# Nanobody substitutions against the Bacillaceae beta-barrel protein YwiB

Target sequence: MNETNGIPVRLRQVAVIRDGAHEETIALELDGIYYIKGETMYLRFAEENELGRVNNVVKIAPDEVTVLRSGAVEMRQTFRCQQEMPGHYKTMFGRWSLATKTDVIEFRYDERRKQGQLFLSYELMLEHERSGRRTLTLTFKGV

Starting nanobody binder, numbered sequentially like the target: QVQLQESGGGLVQAGGSLRLSCAASGNIFRFSINGWYRQAPGKEREFVAAILPKGRTYYADSVKGRFTISRDNAKNTVYLQMNSLKPEDTAVYYCASILPIYWGQGTQVTVSS

Computed backbone of the complex, before any changes:
């Protein structure tokens, strides 16, 4: 049983949102745990936002990435290249339909350095409307 | 890191109008769902209005036809024009963005009869 043998990591999450010439970058640094279960890799971490504490699970499988959030935010986003995947976003004030149309999924992990990076590039749909191109970079390093 | 700041609240007589503003310190409103929520004393916070990145709008039934949400992307500001105000509209009004999530501290609106 290796579920208790996860590696403590320091994470940096950088999200970039673009629409034409307009861009916004959002960066967070967090502590979390990285572990592997079969061929699937997991990152777990908690964040605080203005609605409260949000627990995150990032599940990285060979052909699919899933981001699950629970707590102050309930969210499911699924990423598969060249497929529009449905999702949802819910808070105490309502829920919204999401969809992701993913162009790039890239994950690498250096076991010697205990460092990894997940990169996603996608279009986000909010209530069936385009809201811009987004990239998400998650880097992590064993501590 | 982005902060939202509401303004424009105050005391107004029934039938009157107010315009609320919500300014963001970062360039987020063109990318997100932006909305107004309100909380009356002793009640839960409730949805009022939302505007999507392409400009589609949604309203709570209780405010349709009286309130208008709008956005000025050049000023990074979202507005709520409130007309034909009723005492039942008395509440603290909160500006919010979704994806990413930010909330303001609220502005008081009081409608006297």
């Amino acid at each position: 049983m290796n579920e208790t043998n996860g590696i403590p990591v320091r994470l940096r999450q950088v999200a970039v949102i673009r629409d034409g010439a307009h861009e916004e970058t959002i960066a967070l640094e967090l502590d979390g745990i990285y572990y592997i279960k079969g061929e699937t890799m997991y990152l777990r971490f908690a964040e605080e936002n203005e609605l409260g504490r949000v627990n995150n699970v990032v599940k990285i499988a060979p052909d699919e990435v899933t981001v699950l959030r629970s707590g102050a935010v309930e969210m499911r986003q699924t990423f598969r290249c060249q497929q529009e995947m449905p999702g949802h976003y819910k808070t105490m004030f309502g829920r919204w339909s999401l969809a992701t149309k993913t162009d790039v999924i890239e994950f690498r992990y250096d076991e010697r350095r205990k460092q990894g990076q997940l990169f996603l590039s996608y279009e986000l749909m909010l209530e069936h409307e385009r809201s811009g191109r987004r990239t998400l970079t998650l880097t992590f390093k064993g501590v | 890191q982005v902060q939202l700041q509401e303004s424009g609240g105050g005391l107004v007589q029934a039938g009157g109008s107010l315009r609320l503003s919500c300014a963001a310190s970062g360039n987020i409103f063109r990318f997100s769902i932006n909305g107004w929520y309100r909380q009356a004393p002793g009640k839960e916070r409730e949805f009022v209005a939302a505007i999507l990145p392409k400009g589609r709008t949604y309203y709570a039934d209780s405010v349709k036809g009286r309130f208008t949400i709008s956005r000025d992307n050049a000023k990074n500001t979202v507005y709520l024009q409130m007309n034909s105000l009723k005492p039942e509209d008395t509440a603290v009004y909160y500006c919010a963005s979704i994806l990413p999530i930010y909330w303001g501290q609220g502005t008081q609106v009081t409608v006297s009869s």

All structures here are modeled, so read every binding effect as a prediction, not a measurement.

## Round 1: p.Ile33Glu

Binder Ile33, in CDR1, rests against target Trp96 and Leu126. Would p.Ile33Glu be a gain or a loss for binding?

Prediction: A loss.

Glutamate hydrogen-bonds to Trp96 but leaves Leu126. A charge probably suits this hydrophobic patch poorly. The starting binder remains the parent sequence, the best design so far.

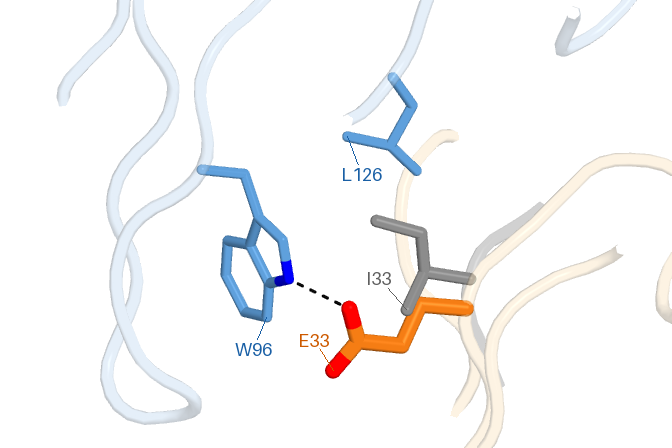
Binder p.Ile33Glu beside target Trp96 and Leu126, with the old side chain gray, the new one orange and target residues blue. Here and below, any dashes link polar atoms that lie close in one sampled model; the text counts only contacts that most of the models share.

## Round 2: p.Leu52Tyr

Binder Leu52, in CDR2, lies against target Glu127 and Glu129. How would you rate p.Leu52Tyr for binding?

Prediction: Neutral, most likely.

Tyrosine meets the same glutamates, so its extra bulk apparently adds little. Leucine stays.

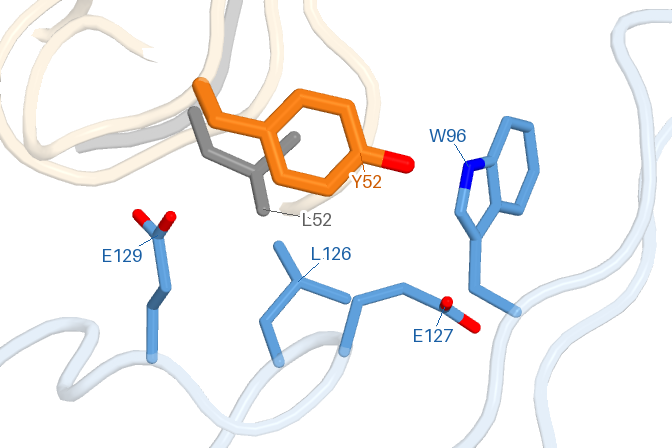
Binder p.Leu52Tyr with target Trp96, Leu126, Glu127 and Glu129.

## Round 3: p.Arg30His, p.Ile33Leu and p.Tyr58Phe

In the binder's CDR1, Arg30 contacts target His22, and Ile33 target Trp96 and Leu126. Binder Tyr58, in CDR2, grazes target Trp96 and Glu127. Is this triple variant a poorer binder than the parent sequence?

Prediction: No, it is a better binder.

His30 adds a hydrogen bond to His22, Leu33 keeps both hydrophobic partners, and Phe58 settles against Trp96. Any of these could help, and all three enter the parent sequence.

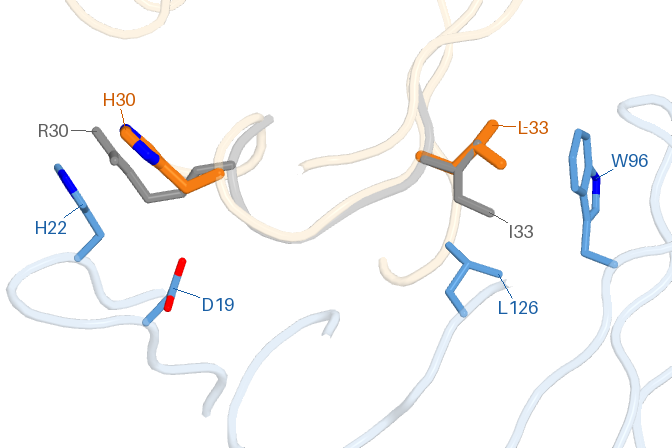
Binder p.Ile33Leu and p.Arg30His with target Asp19, His22, Trp96 and Leu126.

## Round 4: p.Gly35Asn and p.Pro53Ala

Binder Gly35 (CDR1) and Pro53 (CDR2) only brush target Phe93 and Arg130, respectively. Briefly, what does this pair do to binding?

Prediction: Impairs it.

Asn35 just reaches target Trp96, and Ala53 target Glu129. Such faint contacts do not explain the result, though altered backbone preferences might. Neither substitution is kept.

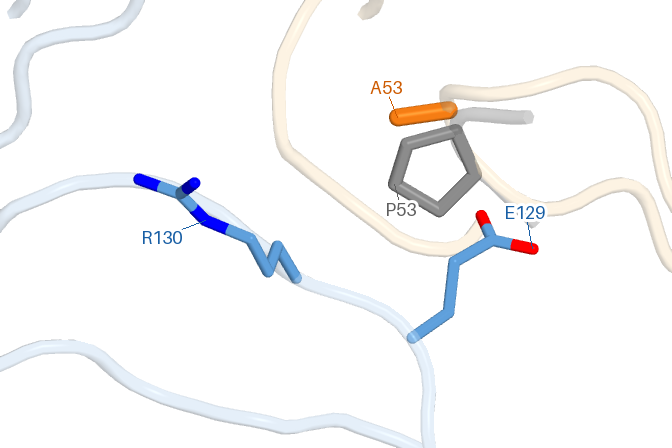
Binder p.Pro53Ala near target Glu129 and Arg130.

## Round 5: p.Phe31Trp and p.Lys54Gly

Binder Phe31, in CDR1, touches target Ile17, Glu24 and Ser131, and its backbone hydrogen-bonds to Ser131 and Arg134. Binder Lys54, in CDR2, leans on target Glu129. What would you expect these substitutions to do to binding strength?

Prediction: Probably strengthen it.

Trp31 gives up the Arg134 bond but also covers target Arg18, Asp19, His22 and Glu23. Gly54 forms a backbone hydrogen bond to Glu129. The broader ring plausibly helps, although the two effects cannot be separated. Both join the parent sequence.

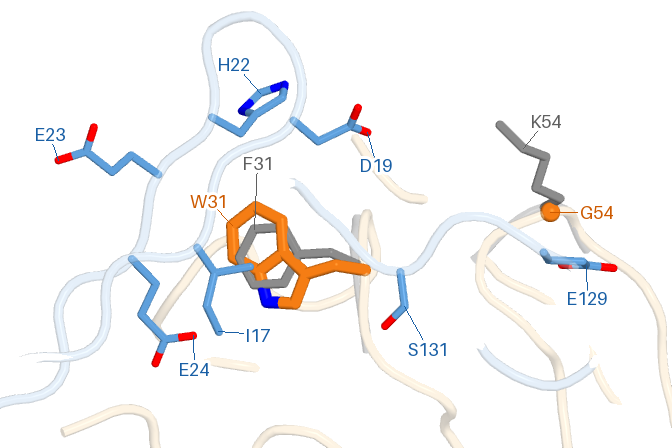
Binder p.Phe31Trp and p.Lys54Gly with target Ile17, Asp19, His22, Glu23, Glu24, Glu129 and Ser131.

## Round 6: p.His30Arg, p.Trp31Val and p.Leu33Ala

Binder His30 contacts target Asp19 and His22, Trp31 spans the target strands around Ile17 and Glu24, and Leu33 meets target Trp96 and Leu126. Would these substitutions be a gain or a loss for binding?

Prediction: A loss.

Arg30 and Ala33 scarcely reach those partners, while Val31 loses Arg18 and His22 through Glu24. Thinner packing across CDR1 is the likely cause. The parent sequence stands.

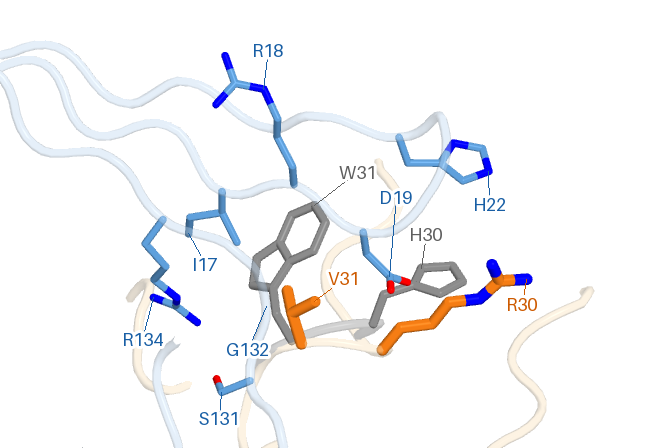
Binder p.Trp31Val and p.His30Arg with target Ile17, Arg18, Asp19, His22, Ser131 and Arg134.

## Round 7: p.Gly54Tyr

Binder Gly54 hydrogen-bonds to target Glu129 through its backbone. How would you rate p.Gly54Tyr for binding?

Prediction: Neutral, most likely.

Tyrosine preserves that bond, lies along target Glu129 and Arg130, and hydrogen-bonds to the arginine. There seems to be room for a ring, but extra contacts need not bring an advantage. Glycine stays.

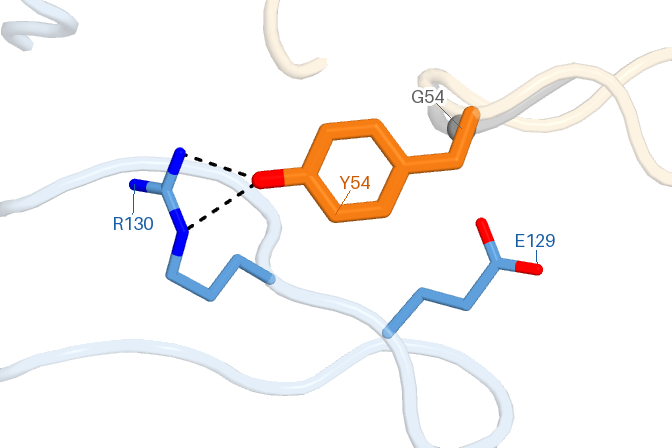
Binder p.Gly54Tyr beside target Glu129 and Arg130.

## Round 8: p.Pro100Phe

Binder Pro100, in CDR3, nestles against target Ile17 and Ile26. Is the p.Pro100Phe variant a poorer binder than the parent sequence?

Prediction: Yes, a much poorer binder.

Phenylalanine loses both isoleucines and only skims target Tyr89, while binder Ile98 parts from target Trp96. Proline's compact, rigid ring probably both fits this spot and shapes the loop. It is retained.

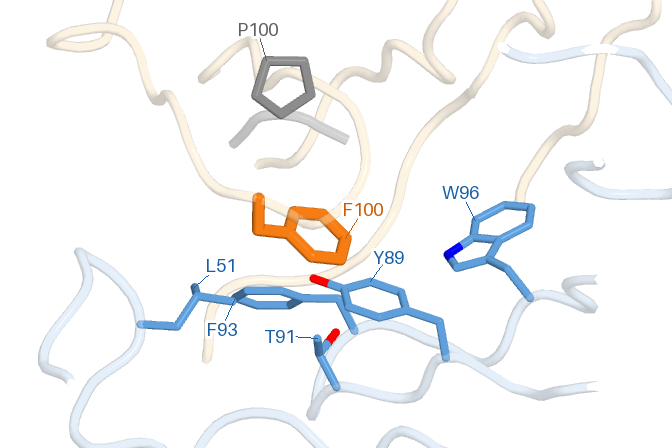
Binder p.Pro100Phe, with the old binder laid onto the new pose, near target Leu51, Tyr89, Thr91, Phe93 and Trp96.

## Round 9: p.Gly54Asp

Binder Gly54 still makes its backbone bond to target Glu129. Briefly, what does p.Gly54Asp do to binding?

Prediction: Impairs it greatly.

The bond disappears, and aspartate puts a negative charge next to Glu129. Since the larger tyrosine is tolerated, repulsion is a likelier cause than size. Glycine remains.

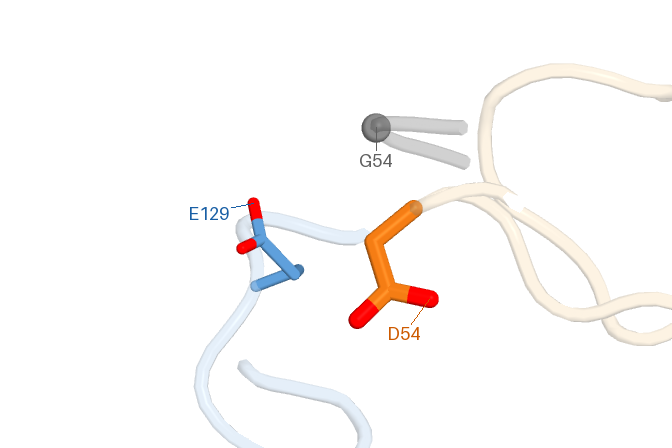
Binder p.Gly54Asp beside target Glu129.

## Round 10: p.Ile28His

Binder Ile28, in CDR1, makes only glancing contact with target Glu24. What, if anything, would you expect p.Ile28His to do to binding strength?

Prediction: Probably weaken it.

Histidine is just as peripheral. Binder Trp31 gains a hydrogen bond to Glu24 but loses target Arg18, and binder His30 loses target Asp19. These mixed shifts offer no clear explanation. Isoleucine stays.

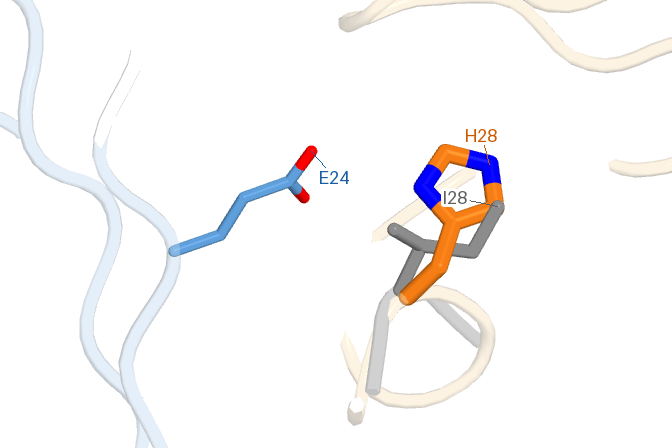
Binder p.Ile28His near target Glu24.

## Round 11: p.Leu33Ile and p.Tyr102Asn

Binder Leu33 sits against target Trp96 and Leu126. Binder Tyr102, in CDR3, touches and hydrogen-bonds to target Glu24. Would this pair be a gain or a loss for binding?

Prediction: A large loss.

Ile33 keeps both partners, whereas Asn102 leaves Glu24 and only grazes target Glu50. That points toward position 102, but isoleucine's different branching could also matter, as binder Leu52 loses target Leu126. Neither substitution is adopted.

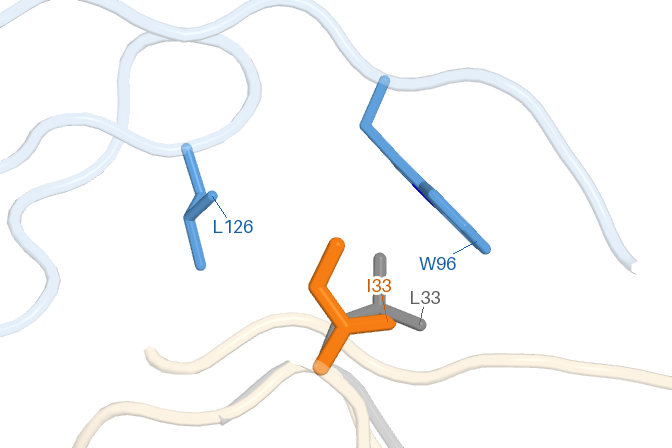
Binder p.Leu33Ile with target Trp96 and Leu126.

## Round 12: p.Leu33Gln and p.Leu99Asn

Binder Leu33 contacts target Trp96 and Leu126. Binder Leu99, in CDR3, lies among target Tyr89, Leu124 and Leu126, with a backbone hydrogen bond to Arg134. How would you rate this pair for binding?

Prediction: Very harmful, most likely.

Both amides lose Leu126, and Asn99 also loses Tyr89, although its backbone bond survives. Polar groups probably replace leucines poorly on this hydrophobic surface. Both leucines stay.

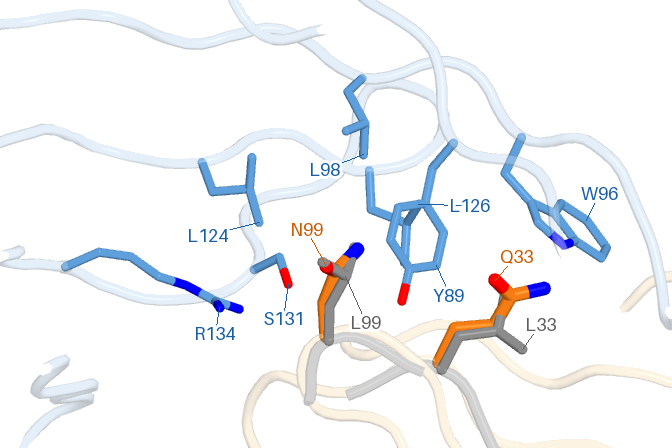
Binder p.Leu99Asn and p.Leu33Gln with target Tyr89, Trp96, Leu124, Leu126 and Arg134.

## Round 13: p.His30Arg, p.Trp31Leu and p.Pro100Glu

Binder His30 hydrogen-bonds to target His22, Trp31 covers the surface around it, and Pro100 meets target Ile17 and Ile26. Is this variant a poorer binder than the parent sequence?

Prediction: Yes, a poorer binder.

Arg30 forms a salt bridge with target Asp19, but Leu31 reaches only Asp19, Ser131 and Gly132, and Glu100 hardly meets Ile17. The lost packing seemingly outweighs the new charge pair. All three are discarded.

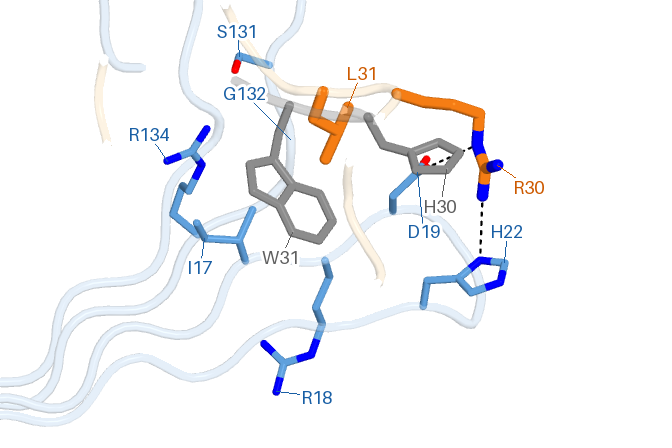
Binder p.Trp31Leu and p.His30Arg with target Ile17, Asp19, His22, Ser131 and Gly132.

## Round 14: p.Pro53Arg

Binder Pro53 lightly brushes target Leu126, Glu129, Arg130 and Ser131. Briefly, what does p.Pro53Arg do to binding?

Prediction: Impairs it.

Arginine makes a salt bridge with target Asp19, but binder His30 loses that residue and binder Leu33 loses Leu126. Together with round 4, this suggests that proline helps hold a useful loop shape. It stays.

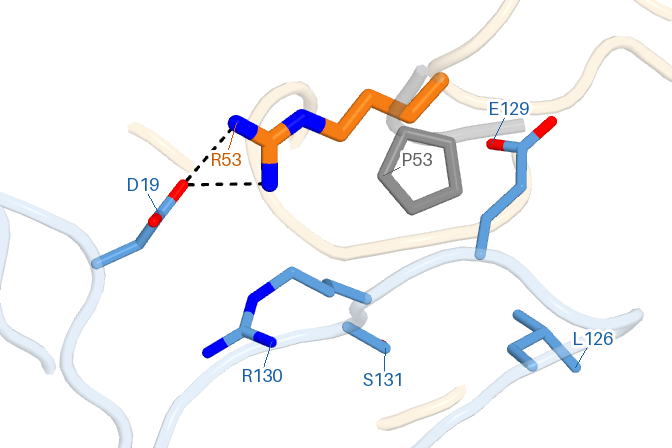
Binder p.Pro53Arg with target Asp19, Leu126, Glu129, Arg130 and Ser131.

## Round 15: p.Tyr102Trp

Binder Tyr102 rests against target Glu24 and hydrogen-bonds to it. What would you expect p.Tyr102Trp to do to binding strength?

Prediction: Probably weaken it.

Tryptophan trades Glu24 for target Ile26, and binder Trp31 loses target Arg18 and Glu23. An aromatic ring alone appears insufficient, perhaps because tyrosine's reach and hydroxyl suit the glutamate. Tyrosine is kept.

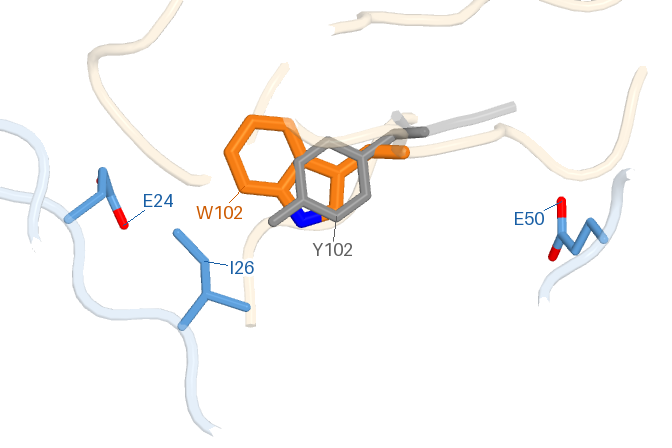
Binder p.Tyr102Trp with target Glu24, Ile26 and Glu50.

## Round 16: p.Trp31Asn

Binder Trp31 covers target Ile17 through Asp19, His22 through Glu24, and Ser131. Would p.Trp31Asn be a gain or a loss for binding?

Prediction: A large loss.

Asparagine lies against only Asp19 and Ser131, and binder Tyr102 lets go of Glu24. New hydrogen bonds, including one from the Asn31 backbone to target Arg134, apparently cannot replace the broad ring. Tryptophan stays.

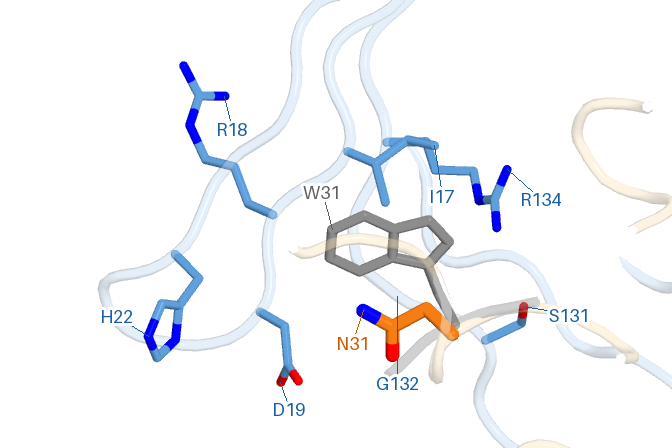
Binder p.Trp31Asn with target Ile17, Arg18, Asp19, His22, Ser131 and Arg134.

## Round 17: p.Ile101Glu

Binder Ile101, in CDR3, touches target Leu51. How would you rate p.Ile101Glu for binding?

Prediction: Beneficial, most likely.

Glutamate forms a salt bridge with target Arg69 and lies against target Tyr89, hydrogen-bonding to it. These partners probably offset the like charge of nearby target Glu47. The substitution enters the parent sequence.

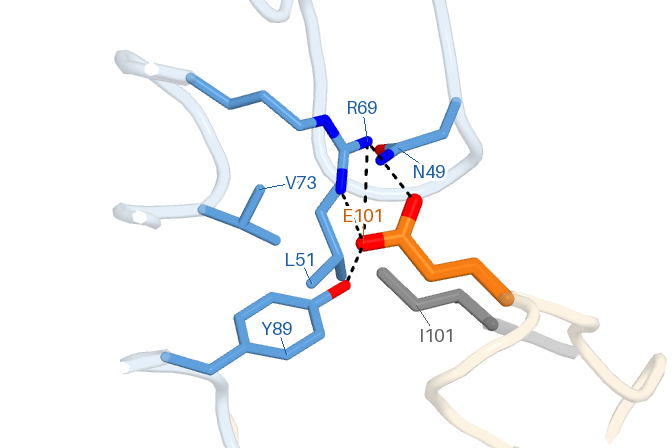
Binder p.Ile101Glu with target Asn49, Leu51, Arg69, Val73 and Tyr89.

## Round 18: p.Trp31Phe, p.Arg56Lys and p.Tyr102Thr

Binder Trp31 and Tyr102 both contact target Glu24. Binder Arg56, in CDR2, forms a salt bridge with target Glu129 and hydrogen-bonds to the backbone of target Glu127. Is this variant a poorer binder than the parent sequence?

Prediction: Yes, a poorer binder.

Phe31 keeps most of tryptophan's contacts, but Lys56 loses both of arginine's bonds, and Thr102 swaps Glu24 for a hydrogen bond to target Glu50. The latter two are plausible causes, though none is isolated. The parent sequence stands.

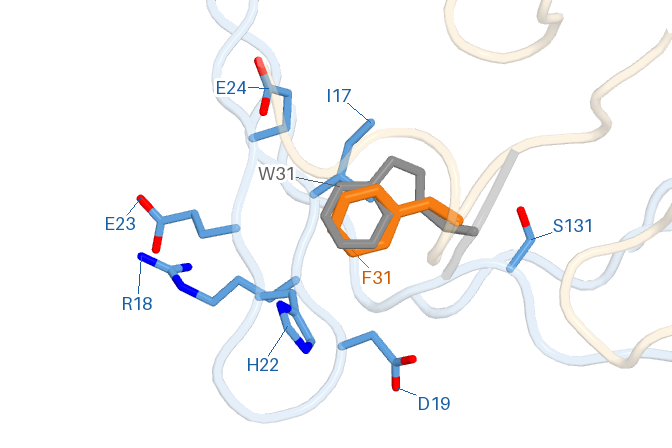
Binder p.Trp31Phe with target Ile17, Arg18, Asp19, His22, Glu23, Glu24 and Ser131.

## The resulting design

The best design, from round 17, carries p.Arg30His, p.Phe31Trp, p.Ile33Leu, p.Lys54Gly, p.Tyr58Phe and p.Ile101Glu. It is predicted to bind far better than the starting nanobody, with a confidently modeled interface.

Final sequence: QVQLQESGGGLVQAGGSLRLSCAASGNIFHWSLNGWYRQAPGKEREFVAAILPGGRTFYADSVKGRFTISRDNAKNTVYLQMNSLKPEDTAVYYCASILPEYWGQGTQVTVSS

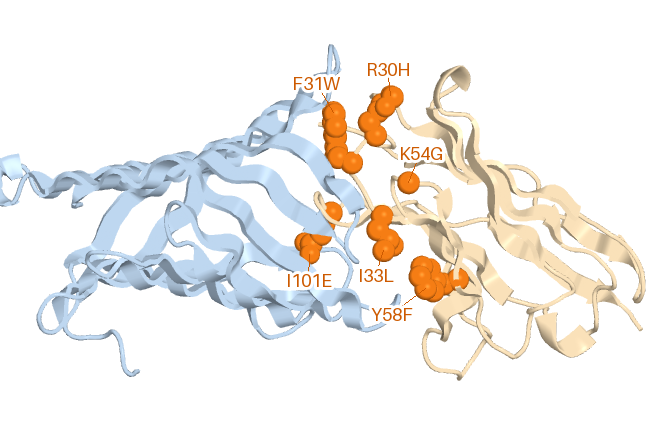
The final complex, with the target pale blue, the binder pale orange and side chains that differ from the start as orange spheres.

## What YwiB wants from a binder

The predictions favor hydrophobic cover for target Tyr89, Phe93, Trp96, Leu124 and Leu126. Binder Leu33, Phe58 and Leu99 supply much of it, with framework Tyr37 and Phe47 against Phe93. They also favor a broad aromatic at binder position 31, across the target strands bearing Ile17 and Glu24, and proline at binder positions 53 and 100.

Favored polar groups have specific partners: binder Glu101 with target Arg69 and Tyr89, and binder Tyr102 with target Glu24. Binder His30 with target His22 and binder Arg56 with target Glu129 also look useful, though neither is tested alone. Binder positions 52 and 54 tolerate tyrosine without predicted benefit.

The predictions argue against polar side chains at binder position 33 and probably 99, small ones at 31, an acid at 54, and replacing Ile28 with histidine. They favor a new salt bridge only where the surrounding packing largely survives.